Client: The target is CheY, a chemotaxis protein from Bacteroidota: MKSKHLLIVDDEPAILKLLQFILSKDYTVTLKNNGLEAVLWLEEGNKPDLIILDINMPYFNGQEFFKSLKVSGLFQEIPVIILTGHTDIDQLKADLQFPVAAIIPKPFNPSILQNAVKSFARSRSEIF

The starting binder is a nanobody: QVQLQESGGGLVQAGGSLRLSCAKSGRNISLKYMGWFRQAPGKEREFVAAISLGGGGANYADSVKGRFTILRDKGMNTAYLQMNSLEPEDTAVYYCAAVRLLPGTNEPSAFWGQGTQVTVSS

Predicted complex (target, then binder):
């Protein structure tokens, strides 16, 4: 049985290391710390089962990236979990304009993140 | 078709500086990010630096932070990599890359240059 593949996009090395530590036991994990690498990885024909995305990177427009995924014919069905340090979650939901699998505030509880990944990496049809 | 062409590579002594350029030409497509990668002999290609063309700033590999600076012109046609305090381990072929968002059509969303050699002698 092939393990599910996660793409994690976050510019904080400590977050990437933490997520790799807690998720690599059960998943294949690809870490990208910027938008250029993330887009190149997808364009090379890679298709993850789930994306964990930090929306609040100062040099990567995470909302624009999220929206581009959701209008794409190749990637729109991939569930996206958003990590955010943003305090106004209701405004973020309004700005995103598309359904998201989960929004998890930073700092986050590792168990809550792991459960969200387990729930949404299982089936894409469950994200709506 | 978008083409990317690097220039500015060469031989430099350790401690020296070089400035790489990456010129975009061809079809007028709105790009979102440009950046630099490098590949040393026998090693995997690695990320060096990226810049958001929409004003979000720049990101760097840890190995080059404080020494390298990525820049772009206002016309969004050229990106630069200023490389200071060069070390022999910076020796590699340097590649320019650029992307637009909206993958998932038959049209390409990612573009690569052919590379320029940088050699840092001790």
């Amino acid at each position: 049985m092939k393990s599910k593949h996660l793409l994690i996009v976050d510019d904080e090395p400590a977050i990437l290391k933490l997520l790799q530590f807690i998720l690599s036991k059960d998943y294949t994990v690809t870490l990208k710390n910027n938008g250029l690498e993330a887009v190149l990885w997808l364009e090379e024909g890679n298709k993850p089962d789930l994306i964990i995305l930090d929306i609040n990177m100062p040099y990567f427009n995470g909302q624009e990236f999220f929206k581009s995924l959701k209008v794409s014919g190749l990637f729109q069905e991939i569930p996206v979990i958003i990590l955010t340090g943003h305090t106004d979650i209701d405004q973020l939901k309004a700005d995103l304009q598309f359904p998201v699998a989960a929004i998890i505030p930073k700092p986050f509880n590792p168990s809550i993140l792991q459960n969200a990944v387990k729930s949404f990496a299982r089936s894409r049809s469950e994200i709506f | 078709q978008v083409q990317l062409q690097e220039s500015g590579g060469g031989l430099v002594q350790a401690g020296g500086s070089l400035r790489l350029s990456c010129a975009k030409s061809g079809r007028n497509i709105s790009l979102k990010y440009m950046g630099w990668f490098r590949q040393a002999p026998g090693k995997e290609r690695e990320f060096v630096a990226a810049i958001s063309l929409g004003g979000g700033g720049a990101n760097y590999a840890d190995s080059v932070k404080g020494r390298f600076t990525i820049l772009r012109d206002k016309g969004m046609n050229t990106a630069y990599l200023q490389m200071n305090s060069l070390e022999p381990e910076d020796t590699a072929v340097y590649y320019c890359a650029a992307v637009r968002l909206l993958p998932g059509t038959n049209e390409p969303s990612a573009f690569w240059g052919q590379g320029t050699q940088v050699t840092v002698s001790s």

Where do they meet?

Consultant: On a target surface with hydrophobic L36, V39, L40 and F60, flanked by acidic E37, E43, E44 and E64. All three binder CDRs and several framework residues take part. Numbering is sequential along each chain, not an antibody scheme. Nothing here is made or assayed, so every structure and binding effect is a prediction. Each mutant is compared with the reference, the best design so far.

Client: Your verdict on binder replacements V99I+L101F: tighter, looser or the same?

Consultant: Far looser, by prediction. In CDR3, V99 lies against target L36, V39 and L40, and L101 against target E64 and S68. Both grow, and the mutant finds no reliable placement, so neither can be singled out. The start remains the reference.

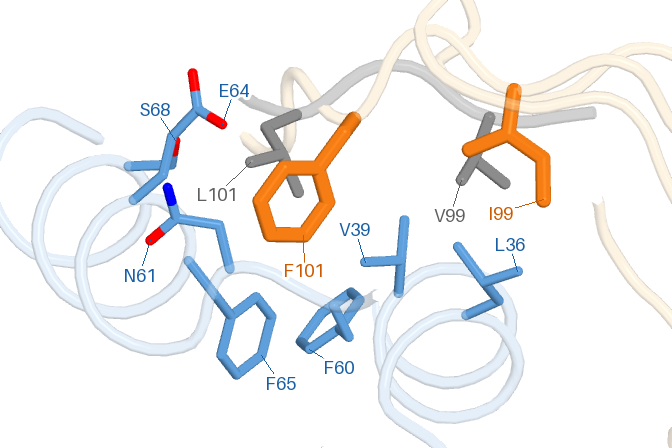
V99I and L101F near target L36, V39, E64 and S68, with old side chains gray, new ones orange and target residues blue. Each close-up shows one of several predicted models, with close polar atoms joined by dashes; the text goes by what most predictions agree on, which may be fewer bonds.

Client: Would Y33A+L102M hurt the grip?

Consultant: Yes, it is predicted to weaken greatly. Y33 in CDR1 covers target G35, L36 and F60, while L102 in CDR3 touches target S68. Losing the ring plausibly uncovers hydrophobic surface, but with no trustworthy model of the complex, that is a guess. Neither replacement stays.

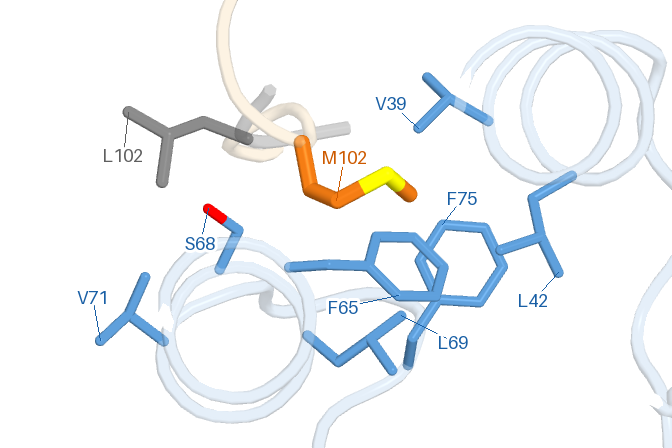
L102M with target L42, F65, S68 and L69.

Client: How does S52N+N59F alter recognition?

Consultant: Predicted recognition improves. Both are in CDR2. S52 only grazes target Y59, whereas N52 hydrogen-bonds to its backbone. F59 keeps the asparagine's contacts with target N34 and Y59 and adds L36, a suitable partner for a hydrophobic ring. Either could drive the gain, and the pair becomes the reference.

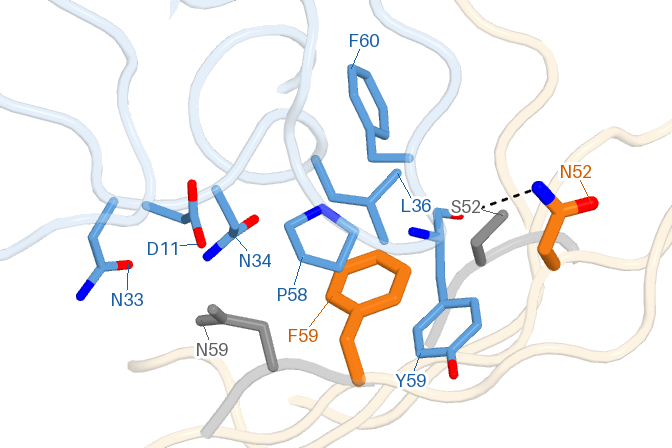
S52N and N59F with target N34, L36 and Y59.

Client: With K32F+P108E, is the binder stronger or weaker?

Consultant: Much weaker in the prediction, with no dependable pose. K32 in CDR1 forms a salt bridge with target E64, which phenylalanine cannot do. P108 in CDR3 skims target E43, where glutamate could be repelled. Both may suit this acidic surface poorly, and the reference stands.

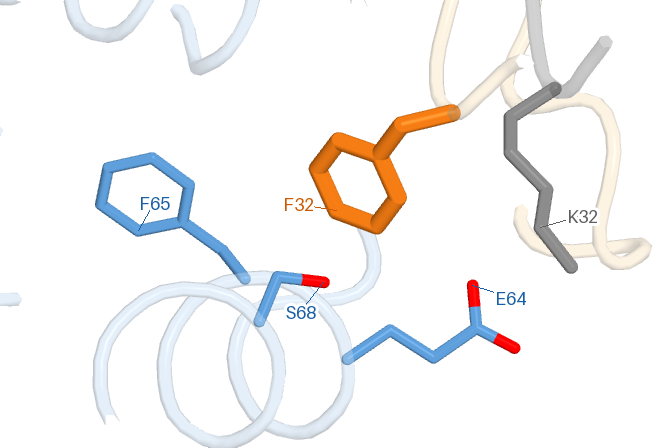
K32F with target E64, F65 and S68.

Client: Is A58K+L102I tighter, looser or the same?

Consultant: Predicted to be far looser. In the current reference, L102 fills a pocket of target L42, F65, S68, L69 and F75, but I102 retains only S68. Isoleucine branches near the backbone and may fit badly. CDR2 position 58 just brushes target Y59 either way, though neighbouring binder F59 loses target L36. The pair is dropped.

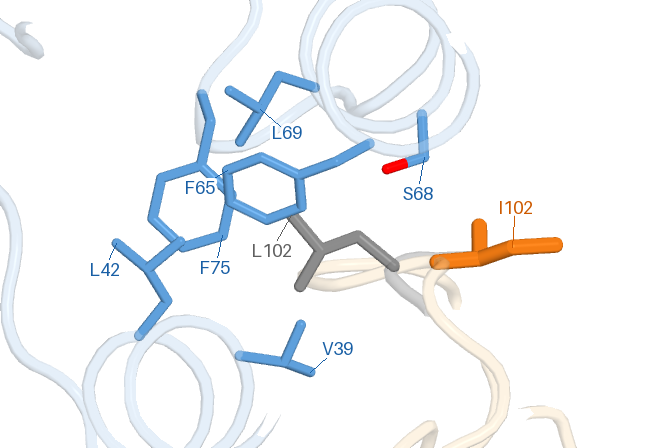
L102I with target L42, F65, S68, L69 and F75.

Client: Would Y33F+S109N hurt?

Consultant: Yes, badly, according to the model. F33 still covers target L36 and F60 but lacks the tyrosine's hydrogen bond to the target N61 backbone. In CDR3, N109 keeps serine's backbone bond to target E43 and adds another hydrogen bond there. The missing hydroxyl is a suspect, though other contacts also slip, including binder K32's packing against target E64. The reference is unchanged.

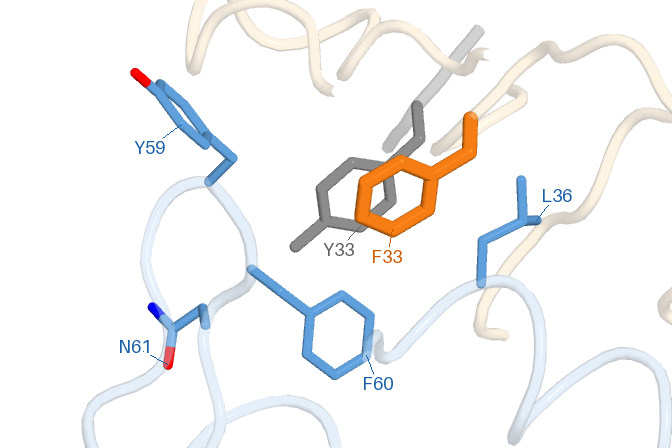
Y33F with target L36, F60 and N61.

Client: What does L102F+G104A do to recognition?

Consultant: It improves in the model. F102 keeps all of leucine's pocket contacts and also reaches target V39. Further along CDR3, A104 lightly touches target V71, where glycine has no lasting contact. Fuller filling of the hydrophobic pocket is a likely reason, though alanine may contribute. Both join the reference.

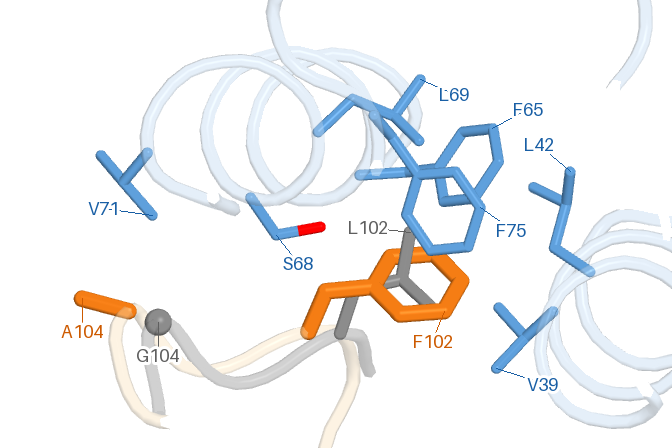
L102F and G104A with target V39, F65, V71 and F75.

Client: Stronger or weaker with G55S+A110S?

Consultant: Neither; predicted binding is comparable. CDR2 position 55 has no persistent target contact with either side chain. In CDR3, A110 grazes target L40 and E43, while S110 rests against E43. Little changes, and the reference is kept.

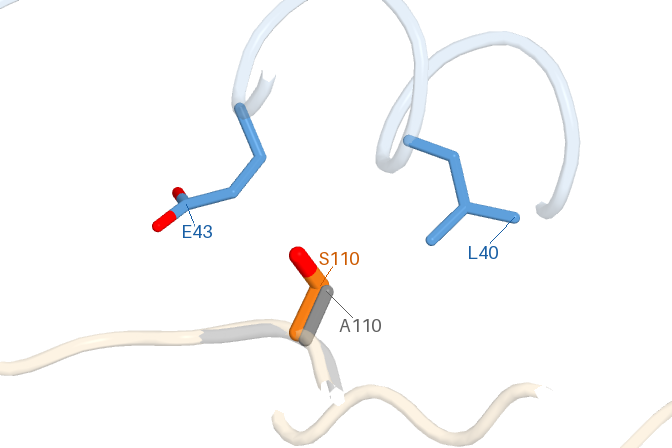
A110S with target L40 and E43.

Client: What is the verdict on V99I+P108R+S109P+A110S?

Consultant: Tighter, as predicted, and this CDR3 set becomes the reference. P109 gives up serine's hydrogen bonds to target E43 but lies against target V39 and E43, while S110 now hydrogen-bonds to E43. R108 only skims that glutamate, and I99 keeps only target L36. Elsewhere, binder F47 gains a backbone bond to target E37, F59 reaches target F60, and A104 settles onto target V71. Proline may steady the loop and arginine complement the acidic surface, but the credit belongs to the set.

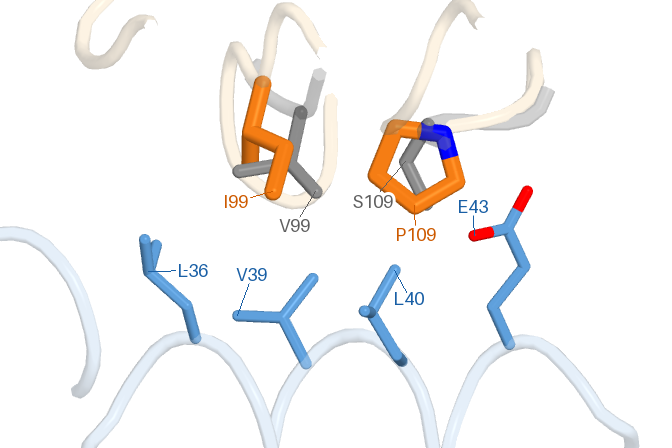
V99I and S109P with target L36, V39, L40 and E43.

Client: Would Y33H+F59W+I99Y+L101S hurt the grip?

Consultant: Yes, a severe loss is expected, and no convincing pose emerges. Binder Y33, F59 and I99 all meet target L36, while L101 lies across target F60, E64, F65 and S68. Larger rings may crowd the first patch as serine leaves the second bare, but the effects are inseparable. None is kept.

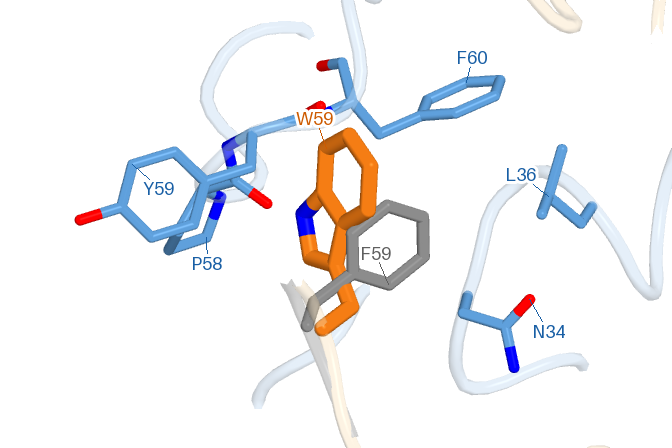
F59W laid onto the earlier design's pose, with target L36, Y59 and F60.

Client: How does A58N+L101F affect recognition?

Consultant: Predicted recognition is much worse. N58, like alanine, scarcely meets target Y59. F101 keeps leucine's contacts and adds target V39, while binder I99 gains target L40 and F59 loses target F60. These contacts do not explain so large a drop, and the reference holds.

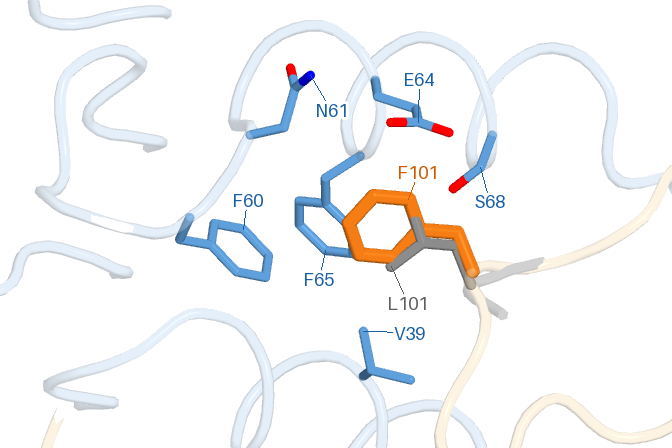
L101F with target V39, F60, E64, F65 and S68.

Client: Is Y33K+F59L a stronger or weaker binder?

Consultant: Far weaker by prediction, with no credible placement. Both original rings cover target L36 and F60, and Y33 also bonds to the target N61 backbone. A flexible, charged lysine and a smaller leucine probably cannot reproduce that coverage. The mutant is set aside.

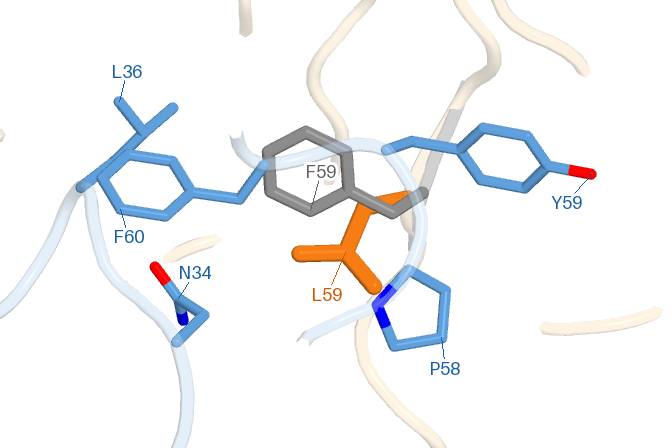
F59L laid onto the earlier design's pose, with target L36, Y59 and F60.

Client: Tighter, looser or the same for Y33H+G57E+F59L+F102L?

Consultant: Much looser in the model. H33 and, in CDR2, E57 both hydrogen-bond to target Y59, but H33 loses target F60 and N61. L59 lets go of target L36 and F60, and L102 of target V39, L42 and F65. The new polar bonds apparently cannot offset the lost hydrophobic packing, so the reference stays.

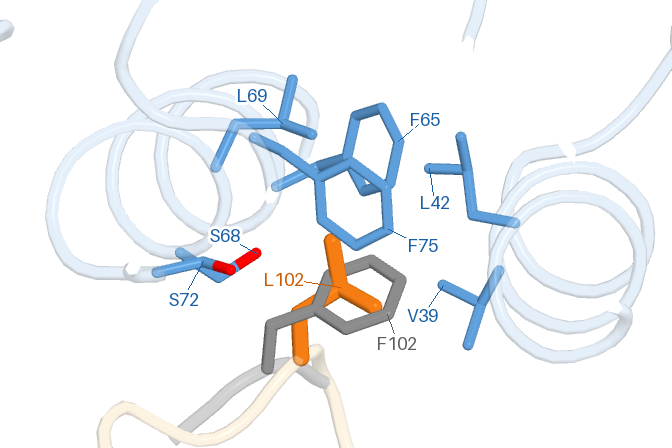
F102L with target V39, L42, F65, L69 and F75.

Client: Would K32L+L101F hurt binding?

Consultant: Yes, the predicted loss is large. L32 forfeits the salt bridge to target E64 and holds no contact, while F101 loses target F60. Binder Y33 also switches its backbone partner from target N61 to Y59. The lost charge pair is a plausible cause, but L101F appears in other poor mutants too. Neither is adopted.

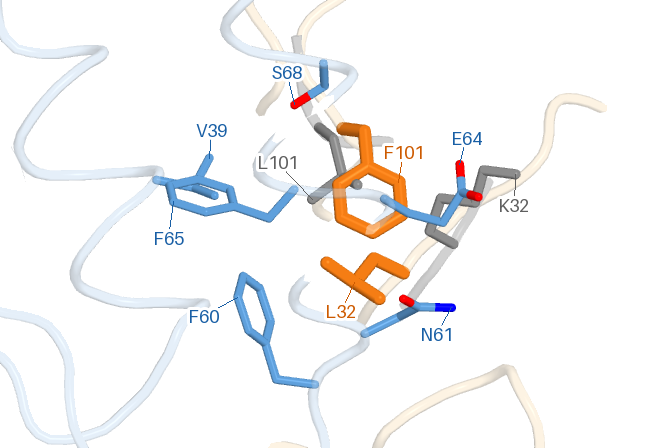
K32L and L101F with target F60, E64, F65 and S68.

Client: How does R108D+P109K change recognition?

Consultant: It worsens greatly in the prediction. D108 loses arginine's faint contact with target E43, and K109 trades proline's packing on target V39 and E43 for a bond to the E43 backbone. Binder A104 and N106 also release target V71 and G73, suggesting that CDR3 shifts. Charge repulsion or added flexibility could be responsible. The reference is retained.

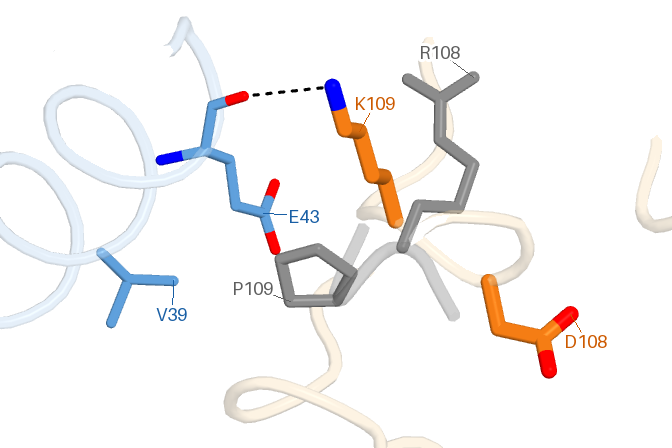
R108D and P109K with target V39 and E43.

Client: Which design is best overall?

Consultant: The one carrying S52N+N59F+V99I+L102F+G104A+P108R+S109P+A110S, with a confidently modelled interface and far better predicted binding than the start: QVQLQESGGGLVQAGGSLRLSCAKSGRNISLKYMGWFRQAPGKEREFVAAINLGGGGAFYADSVKGRFTILRDKGMNTAYLQMNSLEPEDTAVYYCAAIRLFPATNERPSFWGQGTQVTVSS

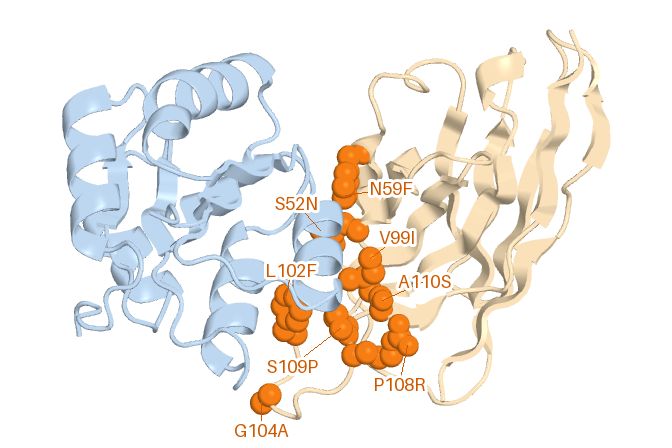
The whole final complex, with the target pale blue, the binder pale orange and side chains that differ from the start as orange spheres.

Client: So what does this target want from a binder?

Consultant: The predictions favor hydrophobic coverage with well-placed polar partners around it. Binder Y33 and F59 supply rings over target L36 and F60, helped by aliphatic I99 on L36 and L101 on F60 and F65. F102 fills the pocket of target V39, L42, F65, L69 and F75, with small A104 on target V71 and P109 on target V39. Framework F37 and W112 cover target L40, and F47 meets target N34 and E37.

Around these, they favor positively charged K32 against target E64, the S110 hydroxyl on target E43, and hydrogen bonds from binder Y33, N52 and N106 to the target backbone at N61, Y59 and G73, respectively.

They disfavor mutants that replace Y33, remove the charge at 32, shrink the ring at 59, put phenylalanine at 101 or isoleucine at 102, or place an acid at 108. Every replacement comes with others, so these are patterns rather than isolated effects, and extra contacts alone do not guarantee better predicted binding.